# Mutating a minibinder against a DUF4364 family protein

The target was a DUF4364 family protein from Eubacteriales, possibly a single domain of it.

Target sequence: MLDSTYSLYKLIILYMLKKVSFPLTSTQISDLIISQKYTSYFHLQEVLHEMETSNLLTTYSKNHMTYYKITDAGLQTIEYFKNEISPEIRKEISGYLDLHSYQMRSEASTFAEYYKDGDSDYIVSCVAREGNQTLIELKLTVPTKSAAETLAENWKRKSQETYEAIMKILM

Starting binder: MDKEIIEKVMSALKKFKEKAEKQGISKEAIKAMMALVVSDIVHDMSPEEAREVKKFADEQIEKLMS

In silico complex, binder last:
């Protein structure tokens, strides 16, 4: 029924979003597509835009990043067309997700931002979530913009370790 | 717009509507799936031609699903 490579990419993206069950950034989606050599990166943004326009997925912005979430219509669509994706491709997607889904969830649910408080200090707001549940939220005062930038960047990589350390200290 | 393309789009939309409604698929999902089928039909066309066909198809989808 569906003959185009573009349609196949849309189904692959829906299959991926269904299996992880949480929103993903375009970078996380492109990393799968590129690792499996399915398409060039240039066309992915056009595909995602078309999928949003046709209500297969929705977007929201958080911390200057765009997240893509599958809709109920998208779920019904991939369920209807699942056999248009070959078993070999479905296995490749599942294998990739088995190896990377925890990191992808952490990346999609981990963010930090900072803002100036008064004339000299910065406040860094660090959040880690798992699904819709916030695991930890920290607000830290630092004296310089450079320190705020460093802390916010390190949060992306160290949030799990920090959460565990806090739990260990306070439990 | 080419008569053959019009017939292909309308045939695809009507056939799909009948199958999808029998399976209890929601109205919004049927519309999304119809858009996917149309996008598949037009993917080889120039941007201007594809836009024209998509506009026609969007109008027909609303009529069929009204």
């Amino acid at each position: 029924m569906l003959d185009s490579t573009y349609s196949l990419y849309k189904l692959i993206i829906l299959y991926m979003l269904k299996k992880v069950s949480f929103p993903l950034t375009s970078t996380q989606i492109s990393d799968l597509i590129i690792s499996q050599k399915y398409t060039s990166y240039f066309h992915l943004q056009e595909v995602l835009h078309e999928m949003e326009t046709s209500n297969l997925l929705t977007t929201y912005s958080k911390n200057h990043m765009t997240y893509y979430k599958i809709t109920d219509a998208g779920l019904q669509t991939i369920e209807y067309f699942k056999n248009e994706i070959s078993p070999e491709i479905r296995k490749e997607i599942s294998g990739y997700l088995d190896l990377h889904s925890y990191q992808m969830r952490s990346e999609a649910s981990t963010f930090a931002e900072y803002y100036k408080d008064g004339d000299s200090d910065y406040i860094v707001s660090c959040v880690a979530r798992e699904g819709n549940q916030t695991l930890i939220e920290l607000k830290l005062t630092v004296p310089t913009k450079s320190a705020a930038e460093t802390l916010a960047e390190n949060w992306k990589r160290k949030s799990q370790e920090t959460y565990e350390a806090i739990m260990k200290i306070l439990m | 717009m080419d008569k053959e393309i019009i017939e292909k789009v309308m045939s695809a939309l009507k056939k799909f509507k009948e199958k999808a409604e029998k399976q209890g698929i929601s109205k919004e999902a049927i519309k999304a799936m119809m858009a996917l089928v149309v996008s598949d039909i037009v993917h080889d066309m120039s941007p201007e031609e594809a836009r024209e066909v998509k506009k026609f198809a969007d109008e027909q989808i609303e009529k069929l699903m009204s």

All structures and binding effects described here were predicted by computation, not measured in a laboratory.

## Step 1: K19D and A32S

The binder's Lys19, in helix 1, grazed target Met1 and Tyr80, while Ala32, in helix 2, rested on target Leu56. The pair came out ahead in the prediction and became the working design. Asp19 hydrogen-bonded to Tyr80, and Ser32 kept Leu56 while bonding to the backbone of target Ser54. Either bond may have helped.

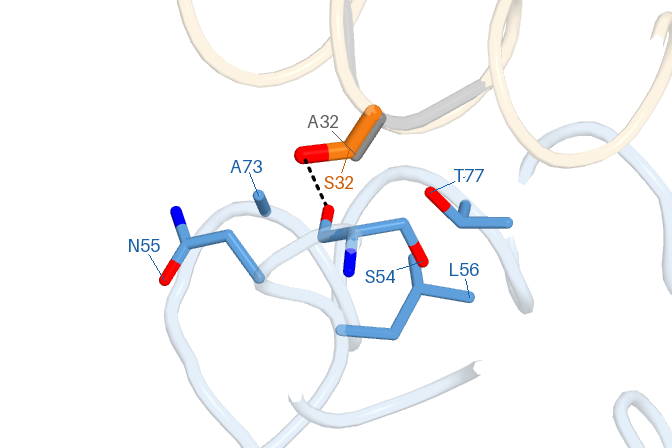
A32S near target Ser54 and Leu56, with the old side chain gray, the new one orange and target residues blue. Throughout, dashed lines are the polar contacts of just the one model drawn; the text goes by what most predictions agree on, which may be fewer bonds.

## Step 2: D40G and K54T

Binder Asp40, in helix 2, packed against target Leu2 and Ser7 and hydrogen-bonded to the Asp3 and Ser4 backbone and the Ser4 and Ser7 side chains. Binder Lys54, in helix 3, formed a salt bridge with target Glu50. Predicted affinity fell sharply. Glycine made no such bonds and threonine lost the bridge, so both mutations probably removed useful polar anchors.

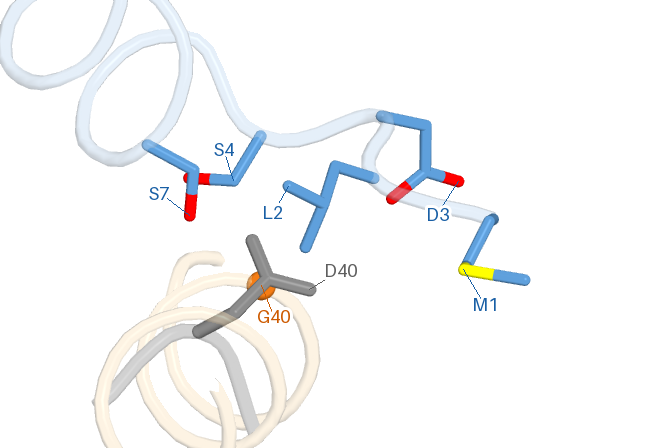
D40G beside target Leu2, Asp3, Ser4 and Ser7.

## Step 3: I25F and S26T

In the binder's loop, Ile25 lay against target Tyr80 and Ser26 hydrogen-bonded to target Gln76. This variant ranked higher and was carried forward. Phe25 spread across target Gln76, Glu79 and Tyr80, while Thr26 kept the bonds and added packing on Gln76. Broader coverage could explain the gain, although binder Leu36 lost contact with target Lys10 and Phe81.

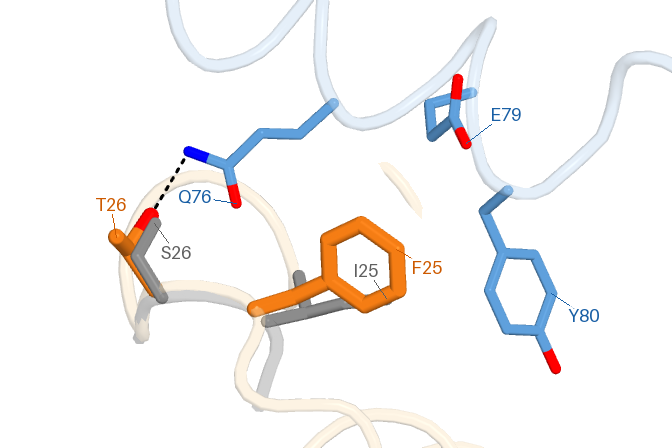
I25F and S26T with target Gln76, Glu79 and Tyr80.

## Step 4: E28R and L36Q

On binder helix 2, Glu28 brushed target Ala73 and Leu36 packed against target Leu2. The pair was computed to be strongly unfavorable. Arg28 stayed peripheral, while Gln36 left Leu2 for target Leu56 and hydrogen bonds to target Lys10 and Ser54. Those bonds may not have repaid the cost of stripping water from an amide.

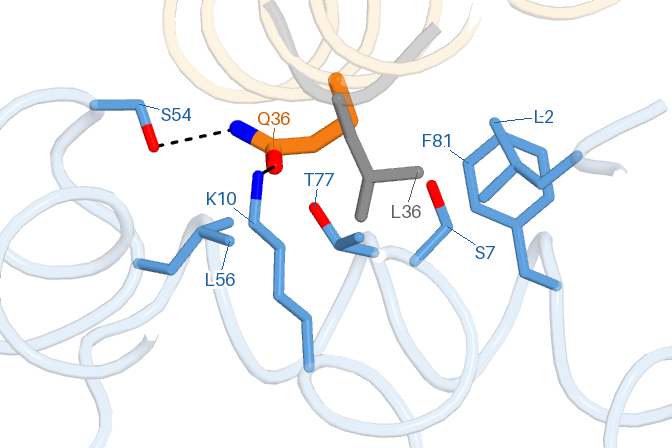
L36Q among target Leu2, Lys10, Ser54 and Leu56.

## Step 5: A35S and K55A

Binder Ala35, in helix 2, scarcely reached target Ser54, and Lys55, in helix 3, had no lasting target contact. The mutations were predicted to be neutral and were not kept. Neither new residue engaged the target further, which likely explains the tie.

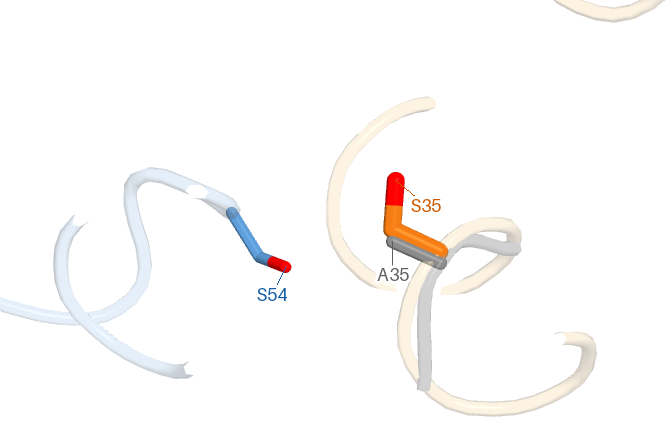
A35S next to target Ser54.

## Step 6: D40Q and H43Q

Binder Asp40 held the target's N-terminal segment, and His43, a helical turn away, leaned on target Ser4. The variant ranked far lower than the working design. Gln43 preserved its contact, but Gln40 only skimmed target Ser7, making the lost hydrogen bonds the likelier cause.

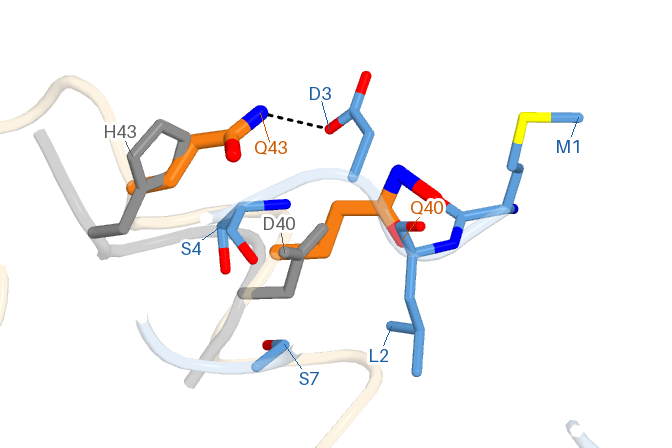
D40Q and H43Q near target Asp3, Ser4 and Ser7.

## Step 7: S32G and K54N

Binder Ser32 engaged target Ser54 and Leu56, and binder Lys54 paired with target Glu50. Predicted affinity dropped steeply. Gly32 made only glancing contacts, and Asn54 none that lasted. The lost hydrogen bond, the lost salt bridge and glycine's tendency to loosen helices could all have contributed.

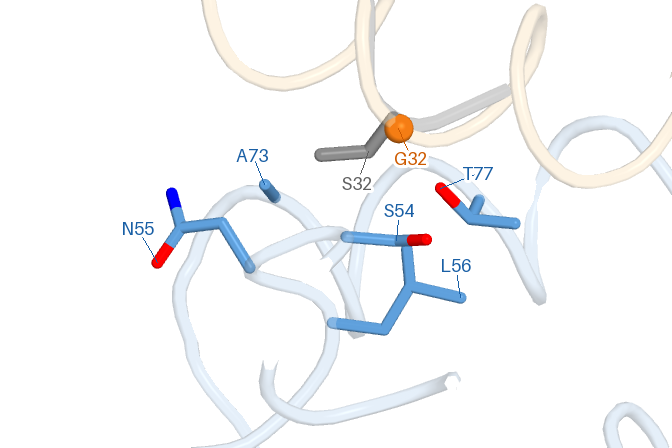
S32G beside target Ser54, Leu56 and Thr77.

## Step 8: F25L and D40N

Binder Phe25 covered target Gln76, Glu79 and Tyr80, while Asp40 made its bonds close to the like charge of target Asp3. The pair came out behind in the prediction. Leu25 lost Glu79, yet Asn40 kept a rich hydrogen-bond network without the repulsion. The contacts do not clearly explain the decline, though a charged carboxylate may accept stronger bonds than an amide.

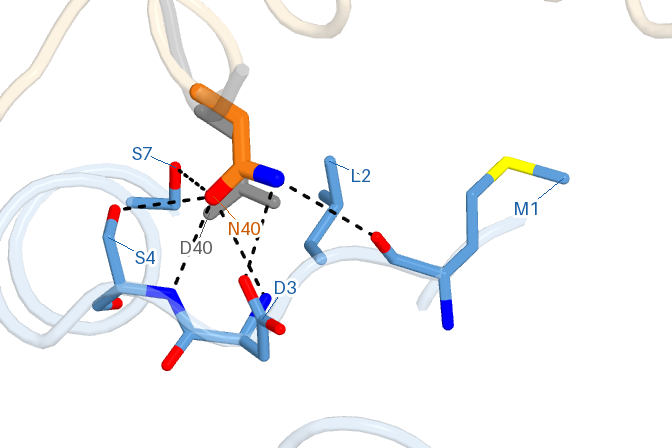
D40N with target Met1, Asp3, Ser4 and Ser7.

## Step 9: M33S and A35T

Met33, in binder helix 2, nestled among target Gln76, Thr77, Tyr80 and Phe81, whereas Ala35 hardly met target Ser54. Together the mutations were predicted to be deleterious. Ser33 hydrogen-bonded to Thr77 and Thr35 to Ser54, but this apparently could not replace methionine's packing against the aromatic rings.

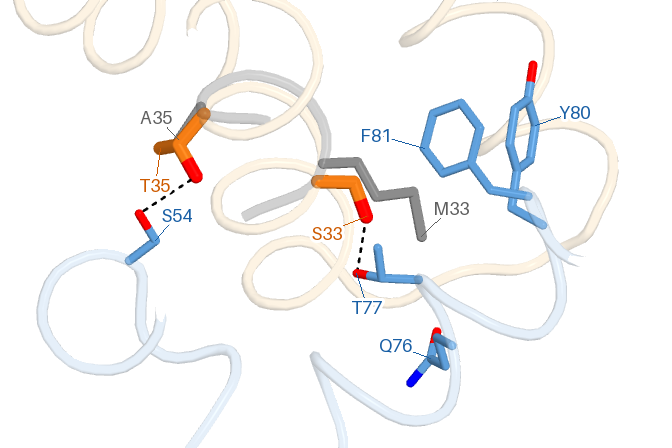
M33S and A35T with target Ser54, Thr77, Tyr80 and Phe81.

## Step 10: S32W and L36V

Binder Ser32 sat against target Ser54 and Leu56, and Leu36 against target Leu2. This variant ranked far lower. It could not be placed reliably on the target, so its contacts are unknown. Tryptophan may have been too bulky, and valine is a poorer helix former than leucine.

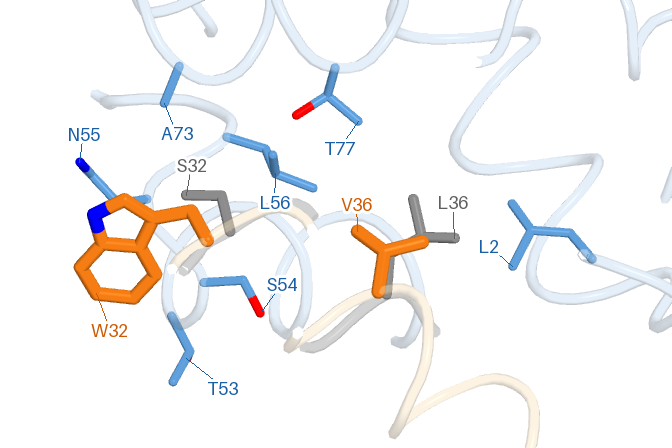
S32W and L36V near target Leu2, Ser54 and Leu56.

## Step 11: D19E and E28F

Binder Asp19 hydrogen-bonded to target Tyr80, and Glu28 lightly touched target Ala73. The combination was computed to be highly unfavorable. No trustworthy binding arrangement emerged, so contacts cannot show whether the longer acid or the new ring was responsible.

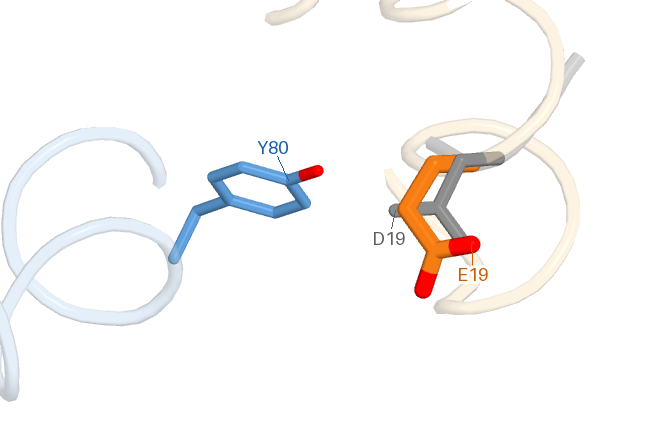
D19E near target Tyr80, with the variant laid onto the working design's pose.

## Step 12: E28L and M33V

Binder Glu28 lay at the rim by target Ala73, while Met33 spanned target Gln76, Thr77, Tyr80 and Phe81. Predicted affinity fell. Leu28 gained target Asn55, but the shorter Val33 missed Gln76, and binder Thr26 lost part of its hold there. A looser fit around Gln76 may have contributed.

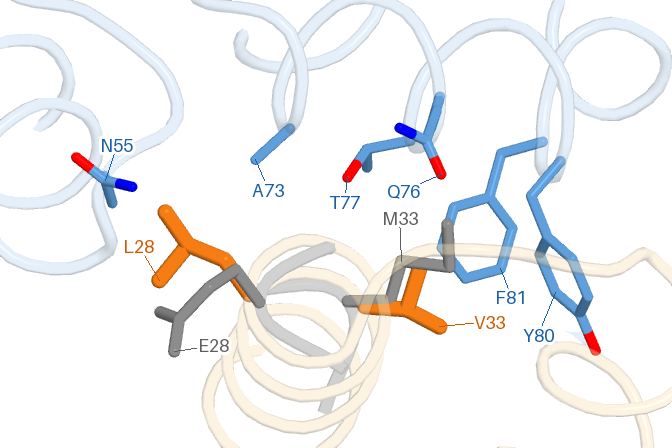
E28L and M33V with target Asn55, Gln76, Tyr80 and Phe81.

## Step 13: F25M and D40H

Binder Phe25 lay over target Gln76, Glu79 and Tyr80, and Asp40 bonded to the target's N-terminal segment. The variant came out far behind in the prediction. Its placement was uncertain, but a bulky, mostly neutral histidine would plausibly be a poor substitute for the compact carboxylate.

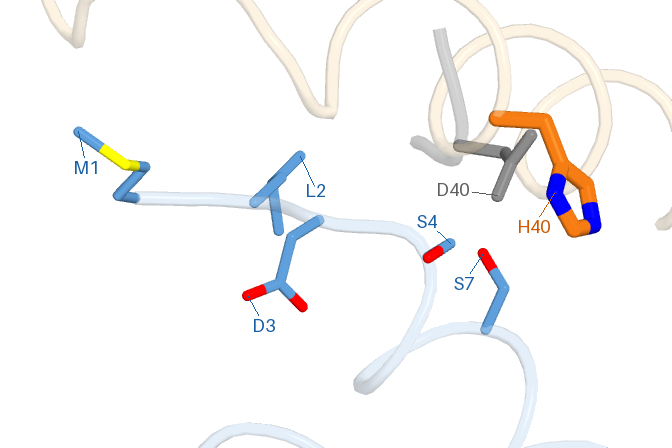
D40H beside target Asp3, Ser4 and Ser7.

## Step 14: E28Q and M33R

Binder Glu28 just reached target Ala73, whereas Met33 filled the patch by target Tyr80 and Phe81. The pair was predicted to be strongly deleterious. No dependable model of the complex resulted. Forcing arginine's charge into a largely nonpolar site is one likely explanation.

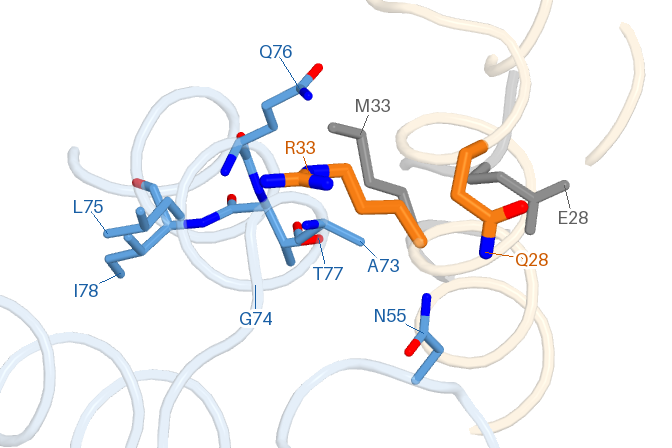
E28Q and M33R near target Ala73, Gln76 and Thr77, with the variant laid onto the working design's pose.

## Step 15: F16L and V53I

Phe16, in binder helix 1, touched target Tyr80 and Phe81, while Val53, in helix 3, made no persistent target contact. Predicted affinity rose, and this became the working design. Leu16 kept only Tyr80, but binder Ala20 now met Tyr80 and binder Val37 met Phe81. Either mutation may have let the helices settle closer to these rings.

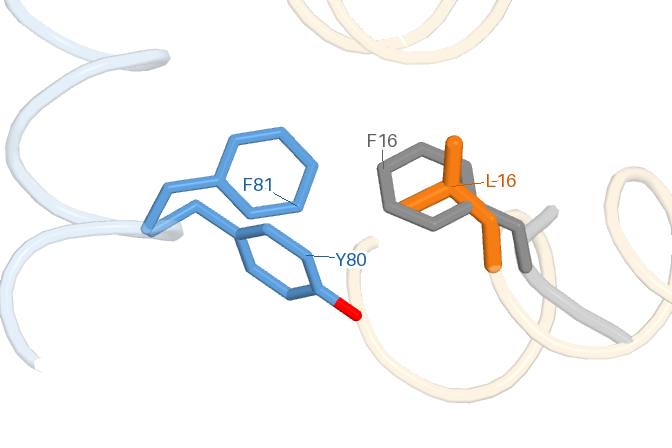
F16L with target Tyr80 and Phe81.

## Step 16: F25L and L36E

Binder Phe25 contacted target Gln76, Glu79 and Tyr80, and Leu36 touched target Leu2. The variant ranked lower. Leu25 lost Glu79, and Glu36 traded Leu2 for a salt bridge to target Lys10 and a hydrogen bond to target Ser54. Binder Ala20, Ser32 and Met33 also lost packing. As with glutamine, burying a polar group here may have cost more than it returned.

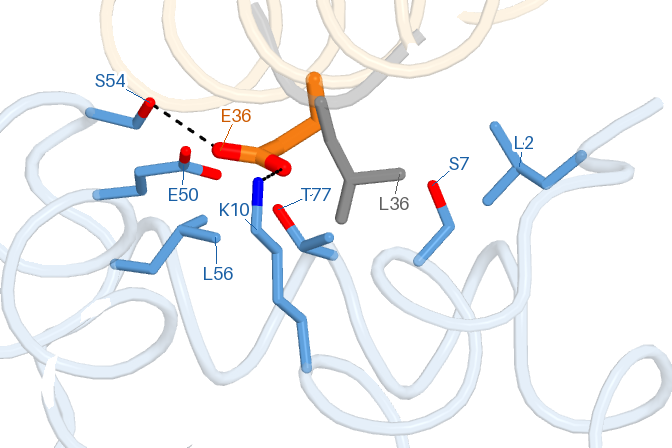
L36E among target Leu2, Lys10, Ser54 and Leu56.

## Step 17: F25L and M33I

Binder Phe25 and Met33 both packed around target Gln76 and Tyr80. The prediction came out about level, and the working design was retained. Leu25 gave up target Glu79 and Ile33 gave up Gln76, but Ile33 still touched target Thr77, Tyr80 and Phe81. Sizeable nonpolar side chains apparently preserved enough packing, which suggests that F25L was not the main liability in steps 8 and 16.

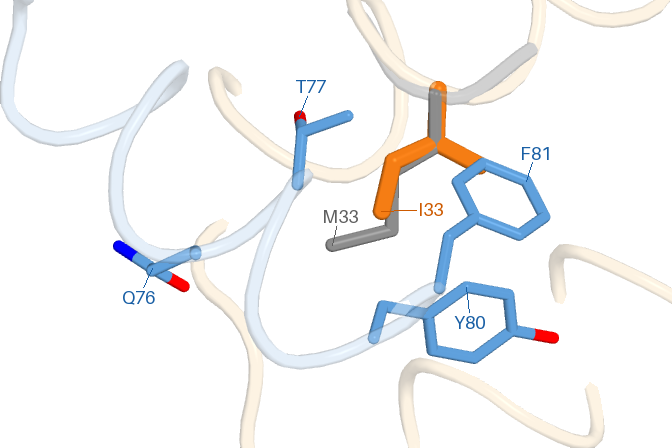
M33I with target Gln76, Thr77, Tyr80 and Phe81.

## Step 18: D40Y and H43Y

Binder Asp40 bonded to target Asp3, Ser4 and Ser7, and His43 rested on Ser4. The tyrosines were computed to be unfavorable. Tyr40 merely packed against Ser7 and Tyr43 found no stable partner, so aromatic bulk seemingly could not replace the hydrogen bonds.

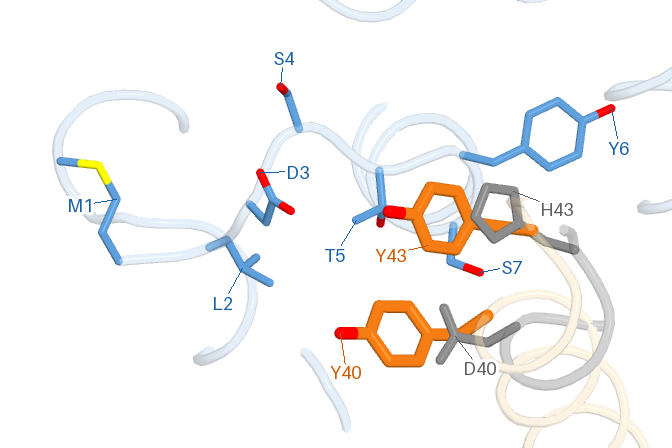
D40Y and H43Y near target Asp3, Ser4 and Ser7.

## The final design

The best design was the one from step 15, carrying F16L, K19D, I25F, S26T, A32S and V53I. It ranked far higher than the start, with a confidently predicted interface.

Final binder: MDKEIIEKVMSALKKLKEDAEKQGFTKEAIKSMMALVVSDIVHDMSPEEAREIKKFADEQIEKLMS

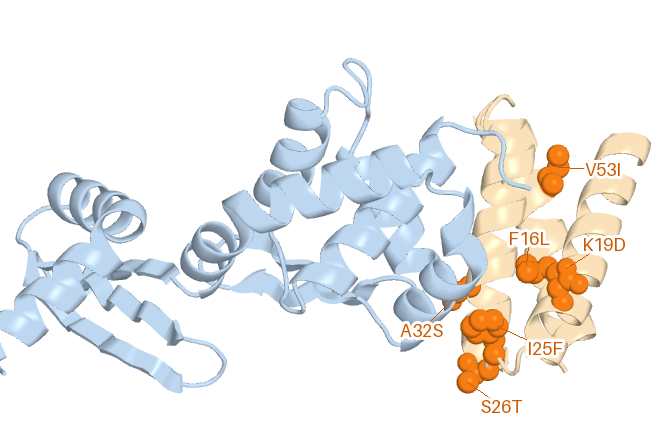
The final complex, with the target pale blue, the binder pale orange and the mutated side chains as orange spheres.

## What this target wants from a binder

The predictions favor nonpolar packing around target Tyr80 and Phe81, supplied by binder Leu16, Ala20, Phe25, Met33 and Val37. Leucine at 25 with isoleucine at 33 was tolerated, while variants with serine, valine or arginine at 33 fell behind. At the edge of this patch, binder Thr26 bonded to target Gln76, and binder Asp19 ended up packed against Tyr80.

They also favor specific polar anchors: aspartate at binder position 40 for the target's N-terminal segment, a small serine at 32 for the backbone of target Ser54, and lysine at 54 for target Glu50. Every variant that replaced one of these ranked lower, as did every variant that replaced binder Leu36.

Because mutations came in pairs, each single-position preference is an inference. Overall, the predictions argue against glycine or bulk at the anchors, and against trading nonpolar packing at 33 or 36 for new polar bonds.